Designing an antibody Fv against a DinB family protein

The target is a DinB family protein from Cytophagales: MTIPEIQQTLTDRYRAFLSLTAPLTDAQFYAPTAEGKWSVAETLQHLYLSARPVARLLAGPRDGLHSFGKPVGPSRPYAQLVADYRQALVDNGIKAPASMSARAEDLAERATVENNFAAAHQRVVDVLANWTDDDLESYQVPHPAMGLLTLREMLYFTAYHILHHLEPTRNYLSEKGLD

The starting binder is an antibody Fv with a heavy and a light chain: VH: DVQLQESGPSLVKPSQTLSLTCSVTGDSIKSNFWSWIRKFPGNRLEYMGYVFTGNATFYNPSLKSRISITRDTSKNQYYLDLNSVTTEDTATYYCANLADDYWGQGTLVTVSA VL: DIVLTQSPATLSVTPGNSVSLSCRASQSIVDFLHWYQQKSHESPRLLIKYIDDRASGIPSRFRGRGRGTRFRLSINSVETEDFGMYFCQQDLFMKLTFGGGTKLEIK

Predicted complex (target, then binder):
Amino acid sequence: MTIPEIQQTLTDRYRAFLSLTAPLTDAQFYAPTAEGKWSVAETLQHLYLSARPVARLLAGPRDGLHSFGKPVGPSRPYAQLVADYRQALVDNGIKAPASMSARAEDLAERATVENNFAAAHQRVVDVLANWTDDDLESYQVPHPAMGLLTLREMLYFTAYHILHHLEPTRNYLSEKGLD
Amino acid sequence: DVQLQESGPSLVKPSQTLSLTCSVTGDSIKSNFWSWIRKFPGNRLEYMGYVFTGNATFYNPSLKSRISITRDTSKNQYYLDLNSVTTEDTATYYCANLADDYWGQGTLVTVSA
Amino acid sequence: DIVLTQSPATLSVTPGNSVSLSCRASQSIVDFLHWYQQKSHESPRLLIKYIDDRASGIPSRFRGRGRGTRFRLSINSVETEDFGMYFCQQDLFMKLTFGGGTKLEIK
């Protein structure tokens, strides 16, 4: 995907998540979706915590990015990157890192949780205006689950990660008649 | 809960290799960043390096030619090797995952003739 | 290399009073600045990430501020349990360094 396609995908997906959850009462927003499962609030917080470092990286200075070496080859296509992430979850039994997980007692009020989620993803969209498609192939950065990714692959992950949580949330809300 | 535990010698002679093991329980070392940090006499901390997903590493440039951090995912352990030690390498060594705030208890290693 | 310089090296305070600790970076680290506490005979623990985001379970008397190259940790109404070492740490581009530390001790 090109930068405009990535920007559109990010924008569409984070807005779709907020639209899906907007009708919830505050109680429904914070309630666990099942025993031992995240609430909608915790899911949005997780997505915020995951997107925030990507936004920071893209907005920051570029000269240190070379410390991770040059990418070995071109970015994987979006579909292949998604397939590799799904396989990594299966192979490793990966749970979200503690640094990217919210405890229910530490969550802010709903407006703050929603605004943080939206703003972090919108920040990624906005800072991409300062990048070219060639730039996205020129750097690699570490991902805790997937190892070294090109910047384009990191953006593919960020866009997919919204959908990865959106679909189960949509299914849960549909099953409960809350959509 | 996640627990990290350092093990290895408490005394190493100058010019030898210091070798430590970090045993991790409650989380897999296959992903994320697994670090070594040391605390010198006088309470100064130094970040030494990490190993992460795909066996990629980062080392503090001041240690670059002497340090190696490796892992064995089947044992859920990762390792520090520090070559050619001197008395200035005397410190308490910690294994840690800094982002998730998991730390070992620390192990004092003395470098002395 | 990015150098973090902490000042003062030692800060003596009577419990109940407030203090502020400084950390200066040799070049801009944006907001990639974190604070750790280490009490005697304990491992370090995270207090604050990304300048002002308190870690889970950290009391509200701990507050961070700053941007770019200059950062501060404030402790309002110091309690006896707060004495120990305080370190700033940066991780811009996952190239981690620690500051030299500030010892907070009873006056």
């Amino acid at each position: 995907m090109t930068i405009p396609e990535i920007q559109q995908t990010l924008t569409d997906r984070y807005r779709a998540f907020l639209s899906l959850t907007a009708p919830l009462t505050d109680a429904q927003f914070y309630a666990p979706t099942a025993e031992g499962k995240w609430s909608v609030a915790e899911t949005l917080q997780h997505l915020y915590l995951s997107a925030r470092p990507v936004a920071r990286l893209l907005a920051g200075p570029r000269d240190g990015l070379h410390s991770f070496g040059k990418p070995v080859g071109p970015s994987r296509p979006y579909a292949q990157l998604v397939a590799d992430y799904r396989q990594a979850l299966v192979d490793n039994g990966i749970k979200a890192p503690a640094s990217m997980s919210a405890r229910a007692e530490d969550l802010a009020e709903r407006a703050t949780v929603e605004n943080n989620f939206a703003a972090a993803h919108q920040r990624v969209v906005d800072v991409l205006a300062n990048w070219t498609d060639d730039d996205l192939e020129s750097y690699q950065v570490p991902h805790p689950a997937m190892g070294l990714l090109t910047l384009r692959e990191m953006l593919y992950f960020t866009a997919y990660h919204i959908l990865h949580h959106l679909e189960p949330t949509r299914n849960y809300l549909s099953e409960k008649g809350l959509d | 809960d996640v627990q990290l535990q350092e093990s290895g010698p408490s005394l190493v002679k100058p010019s030898q290799t210091l070798s430590l093991t970090c045993s991790v329980t409650g989380d897999s070392i296959k992903s994320n960043f697994w670090s070594w940090i040391r605390k010198f006499p006088g309470n100064r901390l130094e970040y030494m390096g990490y190993v992460f997903t795909g066996n990629a590493t980062f080392y503090n440039p001041s240690l670059k030619s002497r340090i190696s951090i490796t892992r064995d995912t089947s044992k859920n352990q990762y390792y520090l090797d520090l070559n050619s030690v001197t008395t200035e390498d005397t410190a308490t060594y910690y294994c840690a995952n800094l982002a998730d705030d998991y730390w070992g208890q620390g192990t004092l290693v003395t470098v002395s003739a | 290399d990015i150098v973090l310089t902490q000042s003062p090296a030692t800060l003596s305070v009577t419990p109940g009073n407030s203090v502020s600790l400084s950390c200066r970076a040799s070049q801009s680290i944006v907001d990639f600045l974190h604070w750790y506490q280490q009490k005697s005979h304990e491992s370090p623990r995270l207090l604050i990430k990304y300048i002002d985001d308190r870690a889970s379970g950290i009391p509200s008397r701990f507050r961070g501020r700053g941007r770019g190259t200059r950062f501060r940790l404030s402790i309002n109404s110091v309690e006896t349990e707060d004495f120990g070492m305080y370190f700033c740490q940066q991780d811009l581009f996952m190239k981690l360094t620690f500051g030299g530390g500030t010892k907070l001790e009873i006056k």

Residues are numbered sequentially along each chain, not by an antibody convention. The site on the target includes helical residues such as Arg52, Arg56 and Asp106, loops at Pro61 to Phe68 and Pro97 to Ser99, and two short strands joined by Pro144 and Ala145. Every structure and binding outcome here is computed, and nothing has been measured. Each step modifies the running best, which begins as the starting binder.

Step 1. With heavy S31A installed, the binder is predicted to be superior. The serine in CDR-H1 only grazes target Ile94, Pro144 and Ala145, whereas the alanine settles against Ile94. A methyl group plausibly suits that nonpolar neighbor better than a hydroxyl does. Although light Asp31 and light Met94 lose some packing, this becomes the running best.

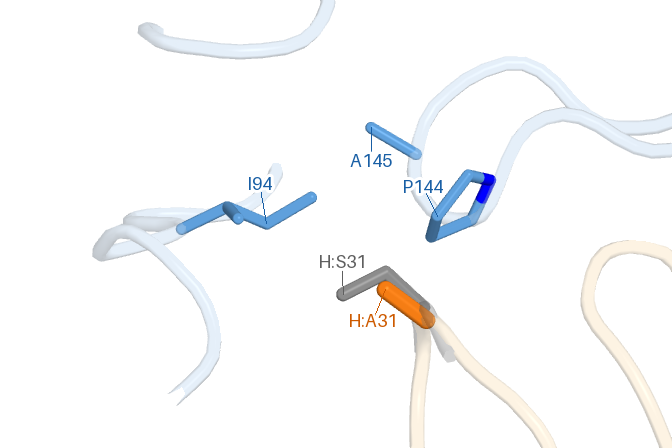
Heavy S31A beside target Ile94, Pro144 and Ala145, with the old side chain gray, the new one orange and target residues blue. In every panel, a dashed line is a polar contact in that particular model; the text goes by what most predictions agree on, which may be fewer bonds.

Step 2. Against the running best, heavy D100N with heavy Y102N likely loses on binding, and by a wide margin. Heavy Asp100 in CDR-H3 rests on target Pro97 and Ala98 and hydrogen-bonds to the Ala98 backbone and to both backbone and side chain of Ser99. Asparagine gives up the Ser99 bonds, perhaps because its neutral amide is a poorer acceptor than a carboxylate. Heavy position 102 also loses a faint contact with target Ala98, so the blame cannot be assigned cleanly. Neither substitution is kept.

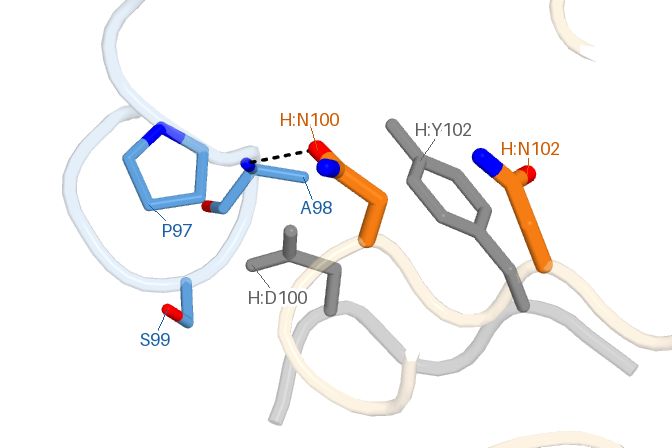
Heavy D100N and Y102N with target Pro97, Ala98 and Ser99.

Step 3. The predicted binding verdict for light Y50L is much worsened. The tyrosine in CDR-L2 lies against target Arg56, and leucine touches both Arg56 and Arg52. Wider contact need not be better contact: an aromatic ring can interact favorably with arginine's flat, charged group in a way leucine cannot, which may explain the loss. The tyrosine stays.

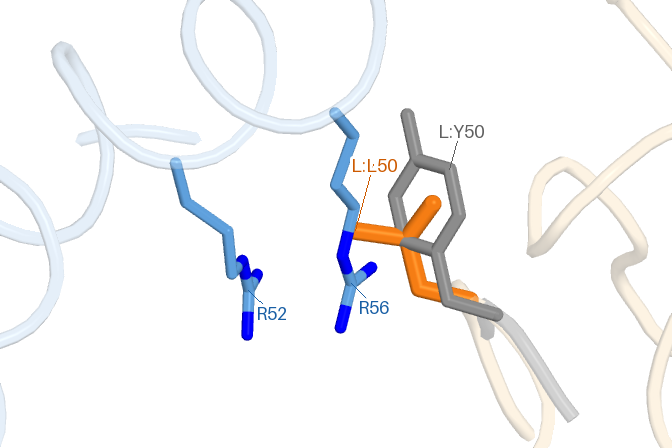
Light Y50L with target Arg52 and Arg56.

Step 4. With heavy F52G and heavy D100E, the variant's modelled affinity decreases sharply. Heavy Phe52 covers target Pro142, His143, Gly147 and Leu148, and glycine leaves that largely nonpolar surface without a steady partner. Glutamate at heavy 100 preserves the charge but loses the bonds to target Ser99, suggesting that length matters too. Either change could be costly, and both are dropped.

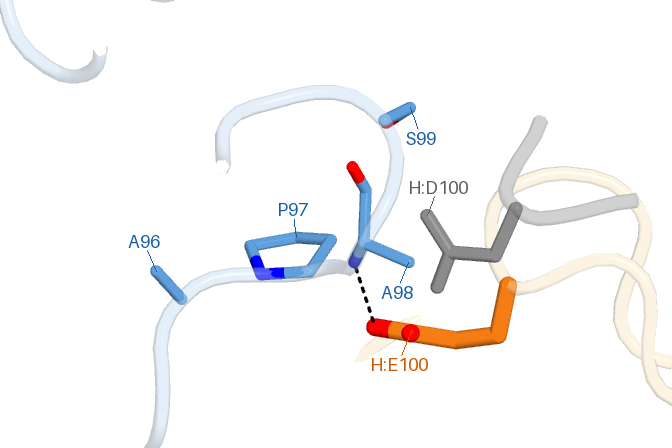
Heavy D100E with target Ala96, Pro97, Ala98 and Ser99.

Step 5. Relative to the running best, heavy N32V with light V30A probably binds far worse. Beforehand, heavy Asn32 makes a backbone-to-backbone hydrogen bond with target Pro144, and light Val30 leans on target Pro61. The variant cannot be placed reliably on the target, so there are no new contacts to explain the result. The pair is discarded.

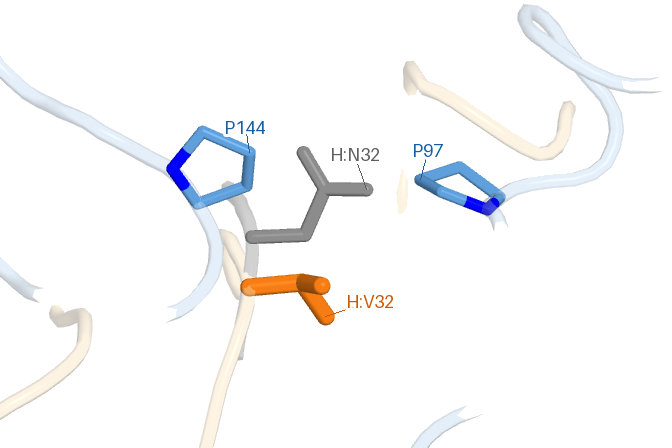
Heavy N32V with target Pro97 and Pro144.

Step 6. When you put heavy T53K and light S56G into the binder, predicted affinity falls steeply. Heavy Thr53 hydrogen-bonds to the backbone of target Pro144; lysine bonds to that of Ala145 instead and lies along Met146 and Gly147. Light Ser56 touches target Arg103 and hydrogen-bonds to Asp106, while glycine loses the bond and scarcely reaches Arg103. The missing hydroxyl or the long, charged lysine could be responsible. Neither carries forward.

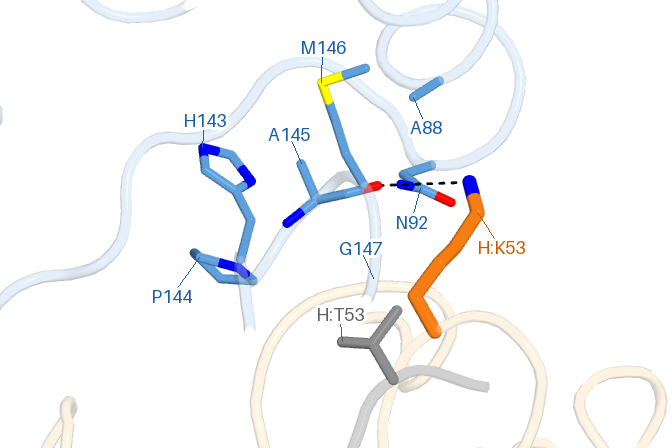
Heavy T53K with target Asn92 and the stretch from His143 to Gly147.

Step 7. With light F93Y installed, the binder is expected to be far inferior. The phenylalanine in CDR-L3 nestles against target Pro61, Gly64, Leu65 and Phe68. Tyrosine retains only Gly64 and Leu65 and gains no hydrogen bond. In this setting, the hydroxyl seems to disturb the ring's fit without finding a partner, so the running best is unchanged.

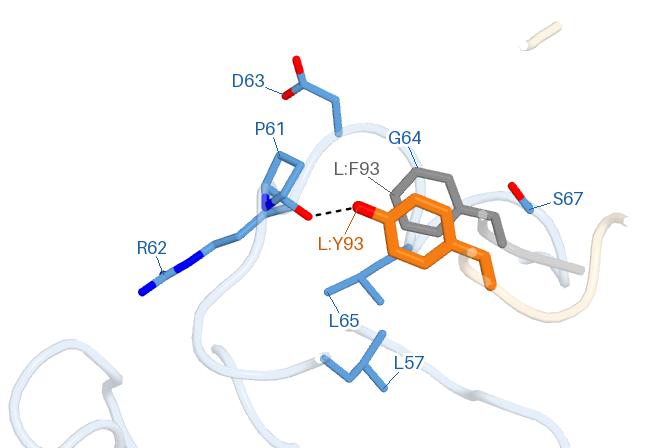
Light F93Y with target Leu57, Pro61 to Leu65, and Ser67.

Step 8. Against the running best, heavy F33N with light F32L likely loses heavily on binding. Heavy Phe33 sits on target Pro142, where asparagine makes no lasting contact. Light Phe32 sits on target Arg56, which leucine merely brushes. Aromatic faces generally pair well with proline and arginine, so either loss could matter. Both phenylalanines stay.

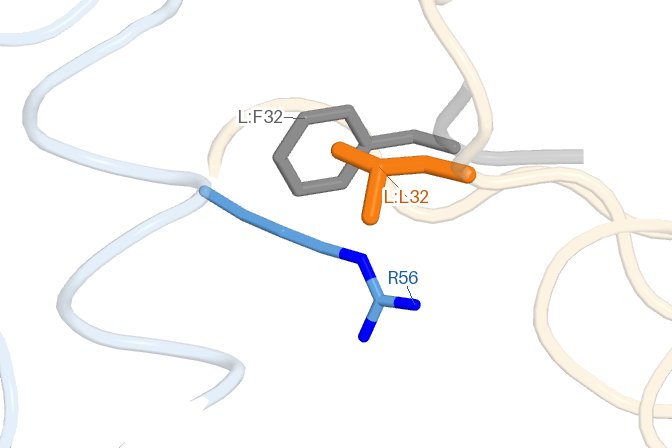
Light F32L with target Arg56.

Step 9. For heavy D100S with heavy Y102W, the predicted verdict is that binding worsens greatly. Serine keeps the backbone bond to target Ala98 but loses aspartate's hold on Pro97 and Ser99. The tryptophan finds no stable contact. Asparagine, glutamate and serine at heavy 100 all forfeit the Ser99 bonds, which points to aspartate as the best fit, though each comes with a second substitution. This pair is dropped too.

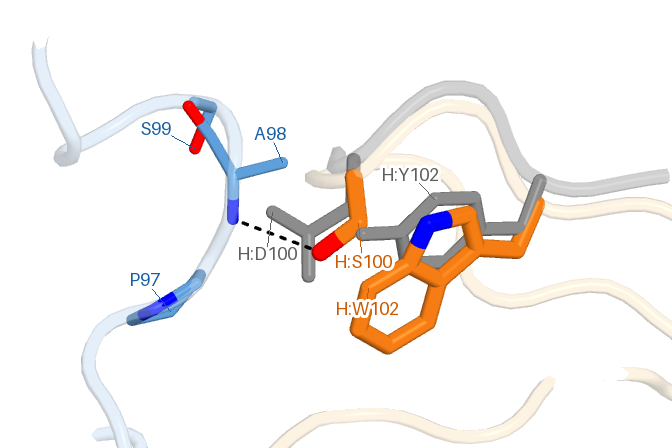
Heavy D100S and Y102W with target Pro97, Ala98 and Ser99.

Step 10. With light F32Y and light F93Y, the variant's computed affinity increases. Light Tyr32 keeps a ring against target Arg56. Light Tyr93 now retains phenylalanine's packing on target Pro61, Gly64, Leu65 and Phe68, and adds hydrogen bonds to the backbones of Pro61 and Gly64. Since F93Y alone fares poorly in step 7, Tyr32 may help it seat properly, but F32Y is untested on its own. The two enter the running best together.

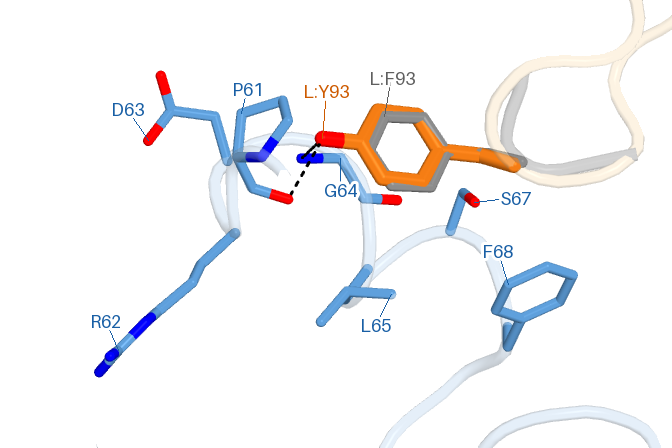
Light F93Y with target Pro61 to Leu65, Ser67 and Phe68.

Step 11. Relative to the running best, light D53Y probably binds much worse. The aspartate in CDR-L2 forms a salt bridge with target Arg52, while tyrosine only skims target Gln45. Elsewhere, heavy Asp100 loses a bond to target Ser99 and light Tyr93 loses its bond to target Gly64. Removing the charge pair appears to unsettle the wider interface, and the aspartate stays.

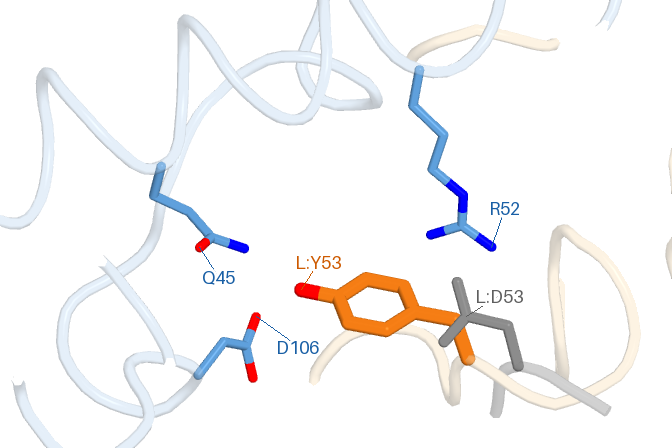
Light D53Y with target Gln45, Arg52 and Asp106.

Step 12. When you put heavy T53I and heavy Y102L into the binder, predicted affinity roughly holds. Isoleucine gives up threonine's bond to the target Pro144 backbone but spreads across Ala145, Met146 and Gly147, possibly an even trade. Leucine loses only tyrosine's marginal contact with target Ala98. This tolerance hints that heavy 100 matters more than heavy 102 in steps 2 and 9. With no gain, the pair is not kept.

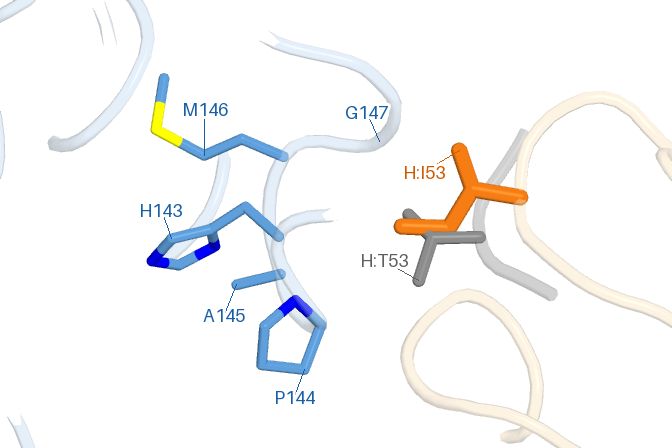
Heavy T53I with target His143 to Gly147.

Step 13. With light D31E and light D53N installed, the binder is predicted to be markedly inferior. Light Asp31 and Asp53 form salt bridges with target Arg56 and Arg52, respectively. These substitutions lengthen one acid and neutralize the other, and no trustworthy model of the complex results. Disturbed charge pairing would agree with step 11, but there are no new contacts to confirm it. Both aspartates remain.

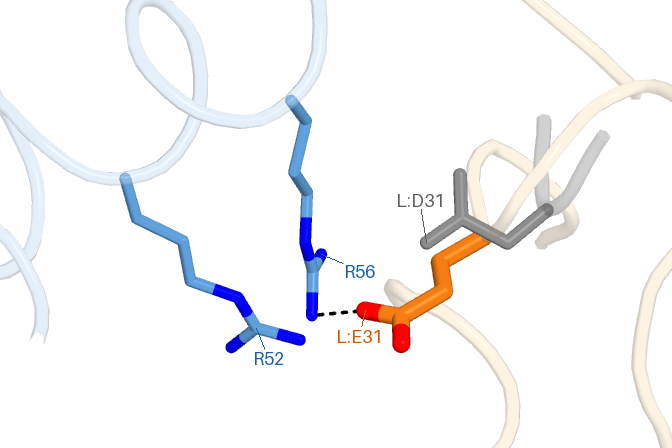
Light D31E with target Arg52 and Arg56.

Step 14. Against the running best, heavy A99N likely ties on binding. Alanine and asparagine alike make only glancing contact with target Ser99, so the added amide apparently finds little to do. The alanine is retained.

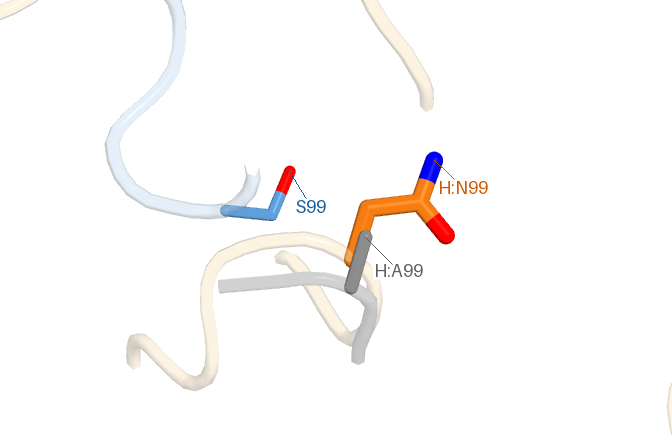
Heavy A99N with target Ser99.

Step 15. The predicted binding verdict for heavy F58L with light K95R is improved. Heavy Phe58 has no consistent target contact, but leucine fits against target Ser67 and Phe68. Light Lys95 simply rests on target Ser67, whereas arginine, with more donor groups, hydrogen-bonds to Ser67 and the Gly64 backbone. Heavy Tyr50 and Phe52 also close in on target Phe68, while light Tyr93 gives up that contact and its bond to target Pro61. The pair seems to grip this loop better, though neither substitution can claim the credit alone. Both are kept.

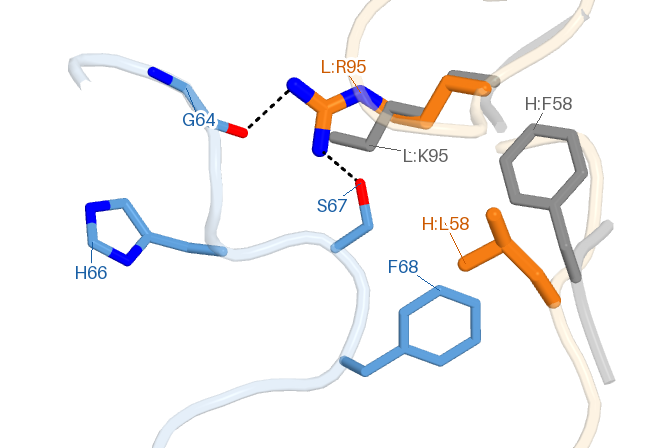
Light K95R and heavy F58L with target Gly64, His66, Ser67 and Phe68.

The best design overall carries heavy S31A and F58L with light F32Y, F93Y and K95R. It is predicted to bind far better than the starting binder, and its interface is modelled with confidence.

Its sequence is: VH: DVQLQESGPSLVKPSQTLSLTCSVTGDSIKANFWSWIRKFPGNRLEYMGYVFTGNATLYNPSLKSRISITRDTSKNQYYLDLNSVTTEDTATYYCANLADDYWGQGTLVTVSA VL: DIVLTQSPATLSVTPGNSVSLSCRASQSIVDYLHWYQQKSHESPRLLIKYIDDRASGIPSRFRGRGRGTRFRLSINSVETEDFGMYFCQQDLYMRLTFGGGTKLEIK

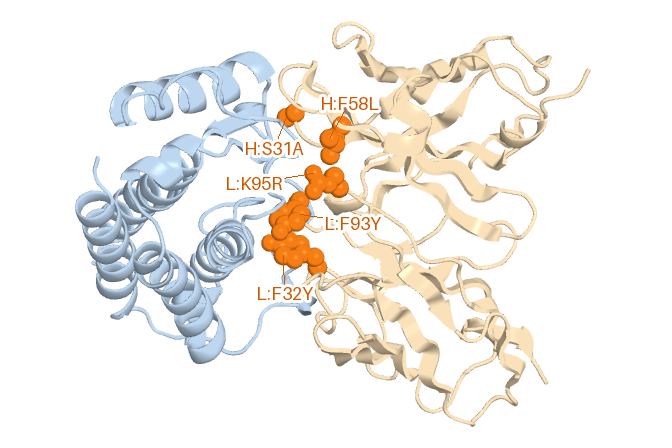
The final complex, with the target pale blue, the binder pale orange and side chains that differ from the start as orange spheres.

Around target Arg52 and Arg56, the predictions favor acids and aromatic rings: aspartates at light 31 and 53, and tyrosines at light 32 and 50. On the target loop from Pro61 to Phe68, they favor packing combined with hydrogen bonding, supplied by light Tyr93 (in the company of light Tyr32) and by light Arg95 together with heavy Leu58.

The target's strands appear to want the rings of heavy Phe33 and Phe52, and the target loop from Pro97 to Ser99 the short carboxylate of heavy Asp100, although this evidence comes from paired substitutions. Alanine at heavy 31 is favored over serine beside target Ile94. Heavy 53 appears to accept threonine or isoleucine, and heavy 99 and 102 contribute little direct contact.

The predictions argue against stripping rings from the target's arginines and strands, removing or resizing the contacting aspartates, and introducing light Tyr93 alone. They also favor leaving heavy Asn32, light Val30 and light Ser56 in place, since each variant that changes them is expected to bind far worse.